Tuning a nanobody against an archaeal CBS domain protein

The target is a CBS domain-containing protein from Archaea, possibly one domain of a longer chain.

Target sequence: MSGMTLAREMMTAPVVTLEEDMTLREATVTMARRKVSGAPVMDREGRLVGVLSESDILEEAMRKVGHEVGCRSLSFLALPYERIVRNEEVCRRFSEVGDVKVGDIMNDEVIAINGDDEAEKALETMVRFEVNRLPVIDDDGRLIGIISRQDIMWSLCRTLQAGCEKPSVMWR

Starting nanobody: QVQLVESGGGLVRTGGSLRLSCAASGSVRGMGRVKWYRQAPGLQREWIATIRSRGRTSYASSVEGRFTGSRENEETVYLYLNNLEPEDTAVYYCEVYRSRTKESYWGQGTQVTVSS

Here is the predicted structure of the unmutated complex.
Amino acid sequence: MSGMTLAREMMTAPVVTLEEDMTLREATVTMARRKVSGAPVMDREGRLVGVLSESDILEEAMRKVGHEVGCRSLSFLALPYERIVRNEEVCRRFSEVGDVKVGDIMNDEVIAINGDDEAEKALETMVRFEVNRLPVIDDDGRLIGIISRQDIMWSLCRTLQAGCEKPSVMWR
Amino acid sequence: QVQLVESGGGLVRTGGSLRLSCAASGSVRGMGRVKWYRQAPGLQREWIATIRSRGRTSYASSVEGRFTGSRENEETVYLYLNNLEPEDTAVYYCEVYRSRTKESYWGQGTQVTVSS
Repeated sequence: MSGMTLAREMMTAPVVTLEEDMTLREATVTMARRKVSGAPVMDREGRLVGVLSESDILEEAMRKVGHEVGCRSLSFLALPYERIVRNEEVCRRFSEVGDVKVGDIMNDEVIAINGDDEAEKALETMVRFEVNRLPVIDDDGRLIGIISRQDIMWSLCRTLQAGCEKPSVMWR
Repeated sequence: QVQLVESGGGLVRTGGSLRLSCAASGSVRGMGRVKWYRQAPGLQREWIATIRSRGRTSYASSVEGRFTGSRENEETVYLYLNNLEPEDTAVYYCEVYRSRTKESYWGQGTQVTVSS
């Protein structure tokens, strides 16, 4: 064993997940409450079928709300997610965005890595496929974690220089 | 290399039915999620249906209950148009979005004309 860090050793677990049949309203609440900017999406059988990000939600919201004059909702960036959800009467147009299904807008070209893969492969995968988060699966295809770009950077830091530490604050 | 072909449009009387198809060819490894849009003359393109890769469907309220999407296989989807009205007259398009390349692929469209 050469001391290479494995994906399972650097990943975040347990993983915040979404379901493809969730509405964007439900997904937004989940992501805001769990303080994540992206999450894997599972089907009814528990298989990984996609990834949803805040950018995906924002793009859908801008497409629907930005074209309407009558009810201008504040952007997701202007209000906390919890505040937006609590103001369900603010805008019926915003409610229409909220009824869109996760599976209709998620990135469904799933790029994942095995928990036994090394950190270098995780980095190469992120660069090659231009993804910021990488679901980690076991040999059965079950989701066991997620790796962010930060996780890889800290792993590489430890490999290159002794004394590297992850910040105690994780999700800014 | 990715080519999408819509077909099945035509002229039909009010209350009639049509089956549109969207087929992919070339190097595409299946279509994934397919969206249907339509554009009537002088109007903006309108989303009407999504057919996800595992066959689940969603519809715009303007067509729900009358239109039904289905996936035949990884390379072909159908959109069944029932109880057609003159307001459904439009060019119908299918779209495939490739997340990796951030590119949308569209077919040429198929004309649906509903006469009274």

The site is a largely acidic surface, taking in the target's E20, D21 and the stretch from G103 to E109. Both chains are numbered sequentially, with no antibody numbering scheme. Every structure and binding verdict here comes from computation, not experiment. Each trial changes the nanobody and compares it with the incumbent, the best design so far.

Trial 1. How does the S99V variant bind compared with the incumbent? Result: more weakly, by prediction. In CDR3, S99 rests against the target's N107 and E109, while the valine variant has no reliable placement. A branched, nonpolar side chain may suit this polar loop poorly.

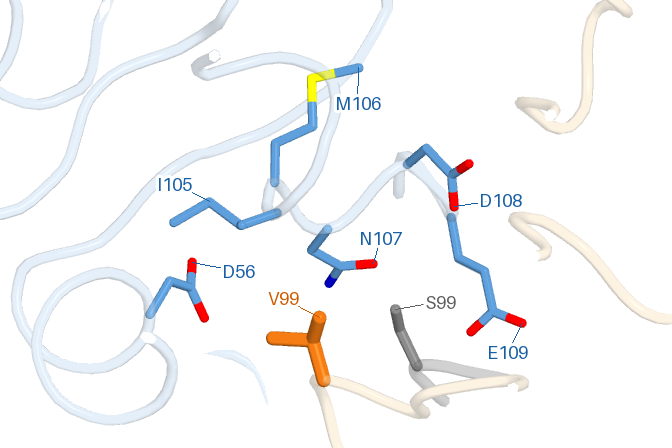
S99V near target N107 and E109, with the old side chain gray, the new one orange and target residues blue. Dashes in these pictures mark polar contacts in a single prediction; the text counts only contacts that most of the models share.

Trial 2. Does Y97R improve binding, or is it a liability? Result: it improves predicted binding and becomes the incumbent. The CDR3 tyrosine has no lasting contact, whereas arginine lies against the target's R63 despite their shared charge. The binder's K102 also reaches target E59, while its R100 loses a backbone hydrogen bond to target E109. The added contacts may outweigh those costs.

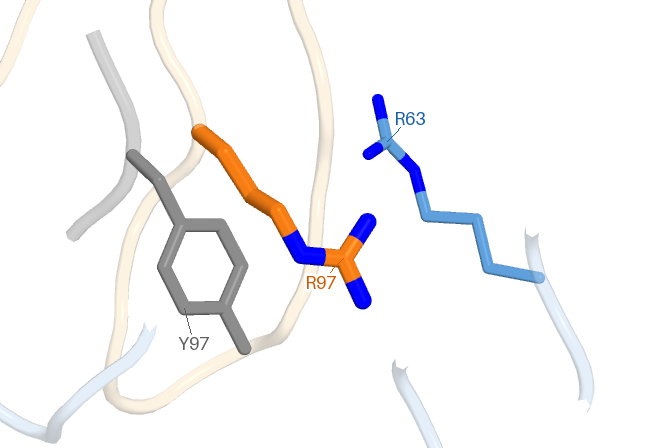
Y97R beside target R63.

Trial 3. Is complex formation favored or disfavored by R54Y? Result: strongly disfavored in the model. R54, in CDR2, forms a salt bridge with target D43 and leans on V49, although R47 is nearby. With tyrosine, the docking becomes uncertain, possibly because the charge pair is gone.

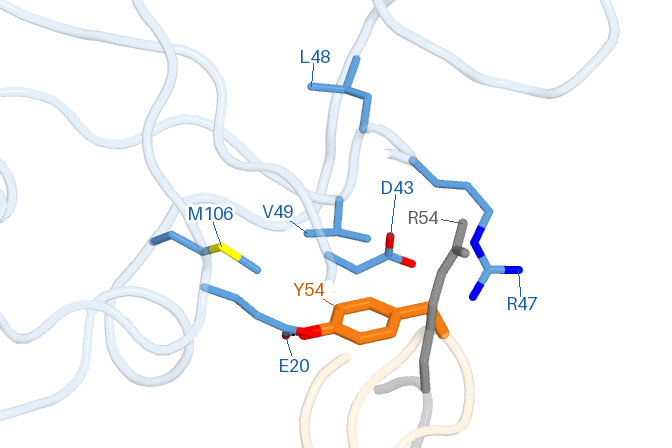
R54Y among target D43, R47 and V49.

Trial 4. Does R29D damage binding? Result: it doesn't; predicted binding improves, and the change stays. Neither residue at this CDR1 position holds on to the target, so contacts do not explain the gain.

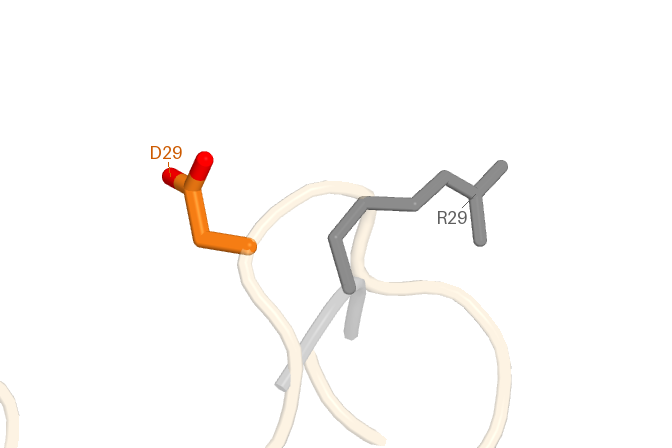
R29D, with no target residue close enough to draw.

Trial 5. Does R56G make a better, worse or equivalent binder? Result: a better one, as modelled, and the new incumbent. The CDR2 arginine pairs with target D21 but also presses against the positive R44. Glycine does neither, so relief from repulsion may be worth more than the salt bridge.

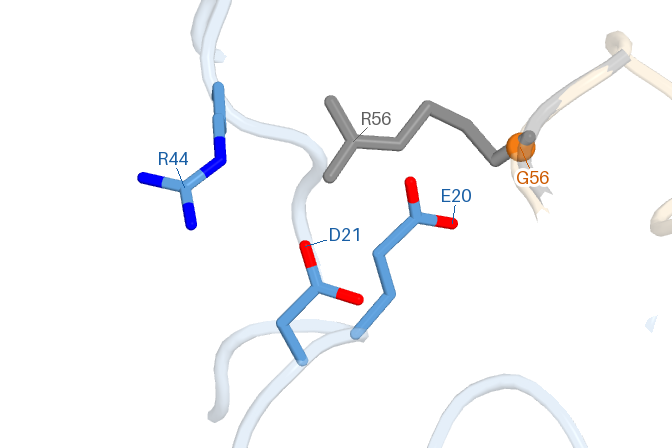
R56G near target E20, D21 and R44.

Trial 6. How does R52H compare with the incumbent? Result: it is predicted to bind far more weakly. From CDR2, R52 bridges to the target's E20, D21 and D104 and touches G103. The histidine variant finds no convincing fit, probably because its shorter, mostly neutral side chain cannot serve that acidic cluster.

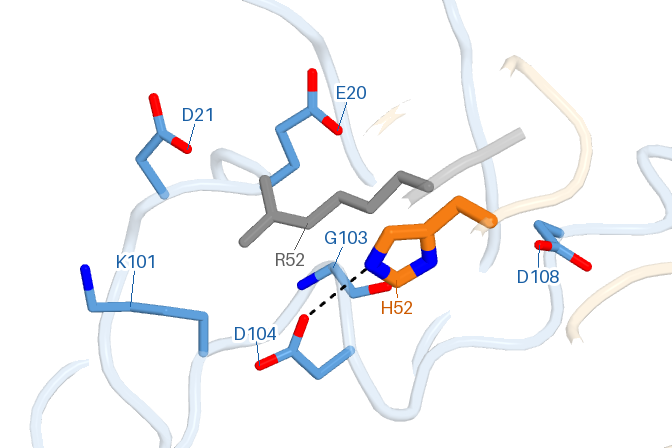
R52H facing target E20, D21, G103 and D104.

Trial 7. Is R33G a help or a liability? Result: a severe liability in the prediction. R33, in CDR1, hydrogen-bonds to the backbone of target G103, D104 and M106, lies against I105 and pairs with D108. Glycine only grazes D108. The binder's S53 gains contact with that aspartate, but its S99 loses hold of target E109. The arginine looks like a central anchor.

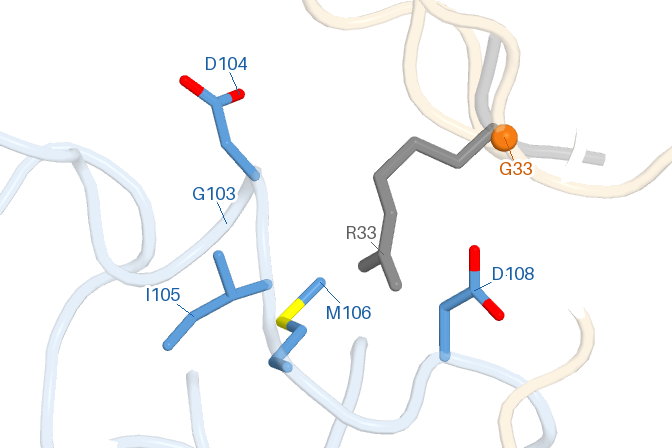
R33G beside target G103 to M106 and D108.

Trial 8. Do K35N, R52Y and R100Y together favor or disfavor the complex? Result: they strongly disfavor it, computationally. In the incumbent, K35 hydrogen-bonds to the target's D104 backbone, R52 engages the acidic cluster, and R100 touches E109 and F129, bonding to the latter's backbone. The variant cannot be placed with confidence. Losing R52 could be enough, but the blame cannot be divided.

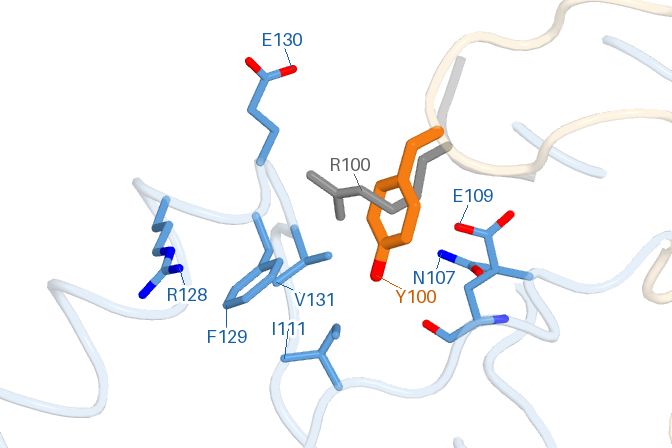
R100Y near target E109 and F129, with the variant laid onto the earlier design's pose.

Trial 9. Does the reversion R97Y damage binding? Result: it does; predicted binding suffers. In this incumbent, R97 both touches target R63 and forms a salt bridge with E59. Tyrosine keeps neither contact, supporting the value of a long, positive side chain here.

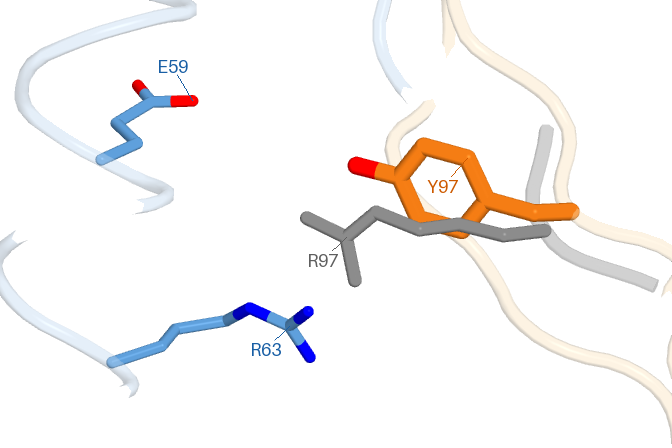
R97Y near target E59 and R63.

Trial 10. Is the R33N variant better, worse or equivalent? Result: a far worse binder, by prediction. No dependable complex emerges once the arginine's backbone bonds and D108 salt bridge are removed. Asparagine can donate hydrogen bonds, but apparently lacks the necessary reach or charge.

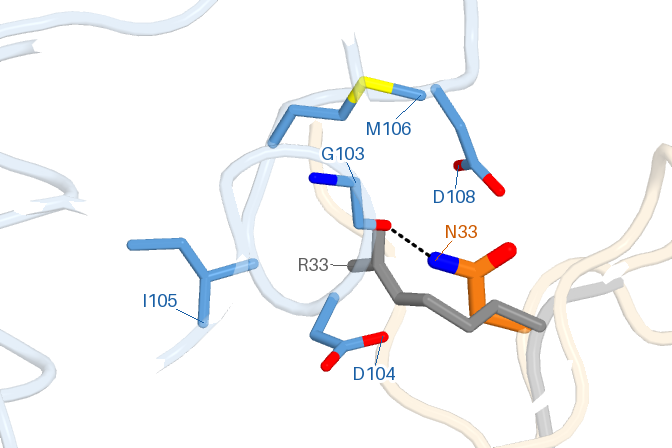
R33N beside target G103 to M106 and D108.

Trial 11. How tightly does S99T bind relative to the incumbent? Result: less tightly, in the model. S99 now hydrogen-bonds with target M106, D108 and E109, besides touching N107. Threonine keeps only the N107 contact. Since it retains a hydroxyl yet loses ground as valine does, branching near the backbone may be the problem.

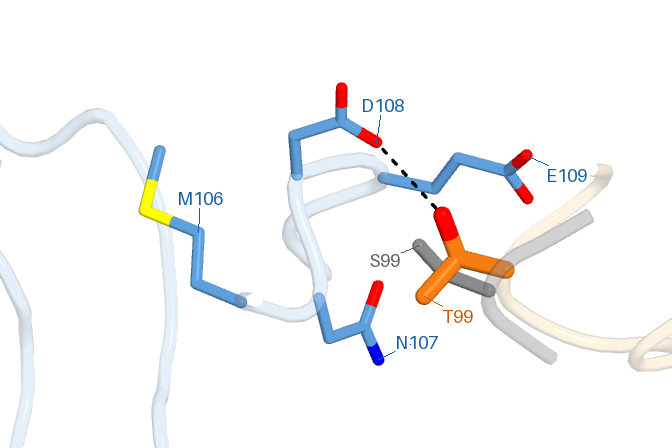
S99T against target M106 to E109.

Trial 12. Does R52M improve binding or hinder it? Result: it greatly hinders predicted binding. Methionine preserves contact with target E20 and G103 but forfeits the salt bridges. The binder's T50 gains a hydrogen bond to target D104, while its R33 loses one. Filling the space seems insufficient without the charge.

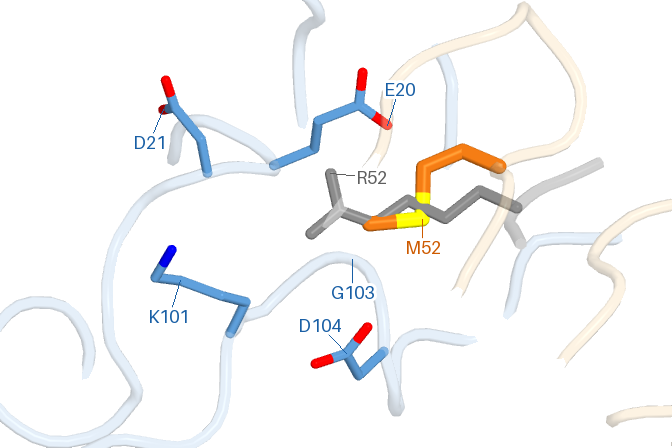
R52M facing target E20, D21, G103 and D104.

Trial 13. Is complex formation favored by S99R? Result: it is predicted to be about unaffected, and serine stays. Arginine gives up the serine's hydrogen bonds, keeps contact with target N107 and gains a salt bridge to D56. That looks like an even trade, and it suggests that size alone is not the limit here.

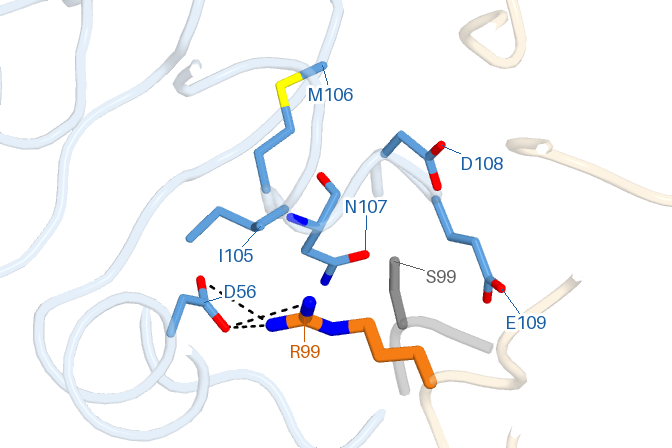
S99R with target D56 and I105 to E109.

Trial 14. Does R98N damage binding? Result: yes, modelled binding suffers. R98, in CDR3, only brushes target E109, and asparagine makes no lasting contact. The neighboring S99 also loses its backbone hydrogen bond and packing with E109, so R98 may help position the loop.

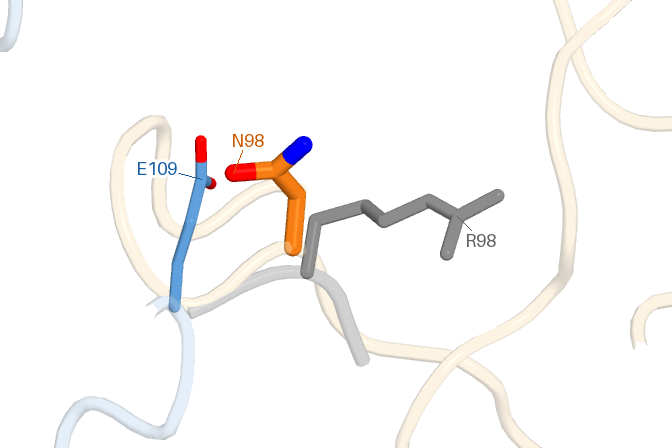
R98N near target E109.

Trial 15. Do M31L, S53R and G56S make a better, worse or equivalent binder? Result: a better one in the prediction, and all are kept. In CDR2, S53's hydrogen bond to target D108 gives way to an arginine that bonds to that residue's backbone and forms salt bridges with D108 and E109. S56 adds a hydrogen bond to target E20, which glycine lacks. Position 31, in CDR1, has no stable contact either way. The new polar contacts plausibly help, but no change is tested alone.

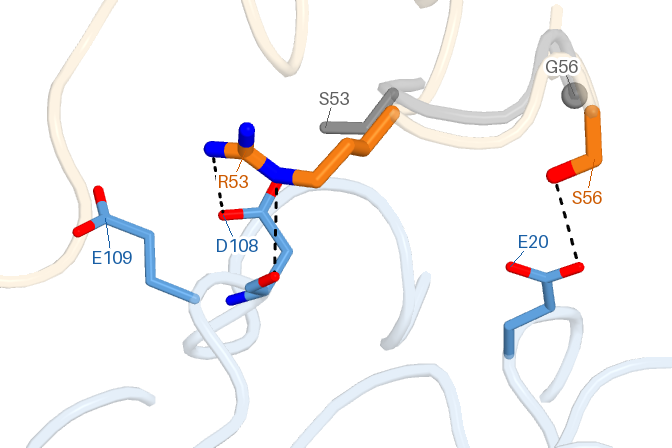
S53R and G56S with target E20, D108 and E109.

Trial 16. How does a variant with R53K, S56Y and T57R compare with the incumbent? Result: it is expected to bind far more weakly. These CDR2 changes replace the arginine at target D108 and E109, the serine at E20 and a threonine that skims D21. The variant has no trustworthy binding position. Lysine's more limited hydrogen bonding or crowding from the larger residues could be responsible, but their effects cannot be separated.

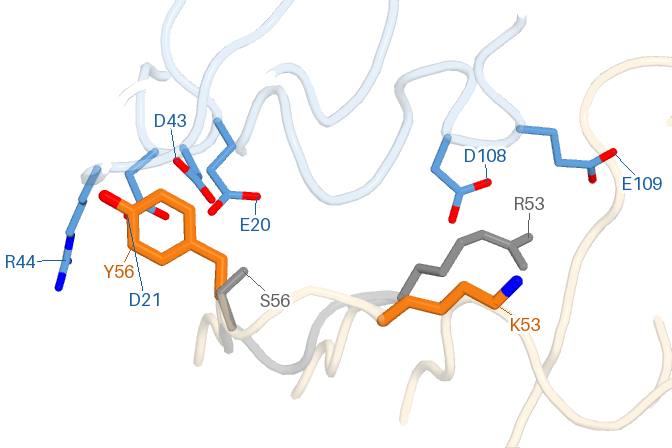
S56Y and R53K near target E20, D21, D108 and E109, with the variant laid onto the earlier design's pose.

The best design overall comes from trial 15 and differs from the start by R29D, M31L, S53R, R56S and Y97R. Its predicted binding is far better than the starting nanobody's, and its interface is modelled with confidence.

Final nanobody: QVQLVESGGGLVRTGGSLRLSCAASGSVDGLGRVKWYRQAPGLQREWIATIRRRGSTSYASSVEGRFTGSRENEETVYLYLNNLEPEDTAVYYCEVRRSRTKESYWGQGTQVTVSS

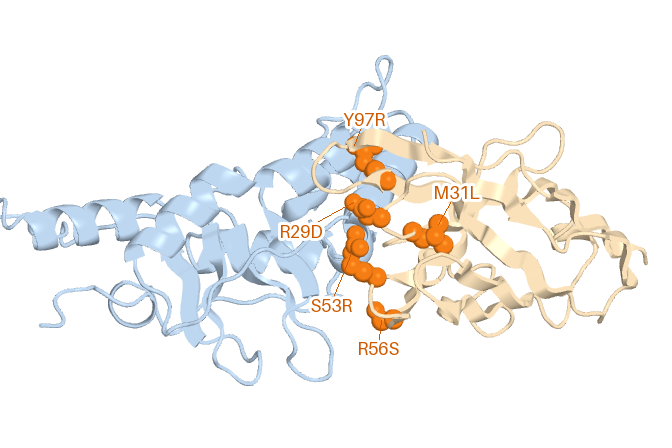
The final complex, with the target pale blue, the binder pale orange and side chains that differ from the start as orange spheres.

What does this target want? The predictions favor well-placed arginines: binder R33 along the target's G103 to M106 backbone, and R52 among E20, D21 and D104. They also favor keeping R54 and R98, and placing R97 by the target's E59 and R63. Binder K35, R53 and R100 add contacts at target D104, D108 and F129 respectively, though their individual worth is untested.

Elsewhere, the predictions favor a small residue at binder position 56, serine or arginine at 99, and aspartate over arginine at 29. They argue against neutral replacements for the anchoring arginines, valine or threonine at 99, and positive charge pressed against the target's R44.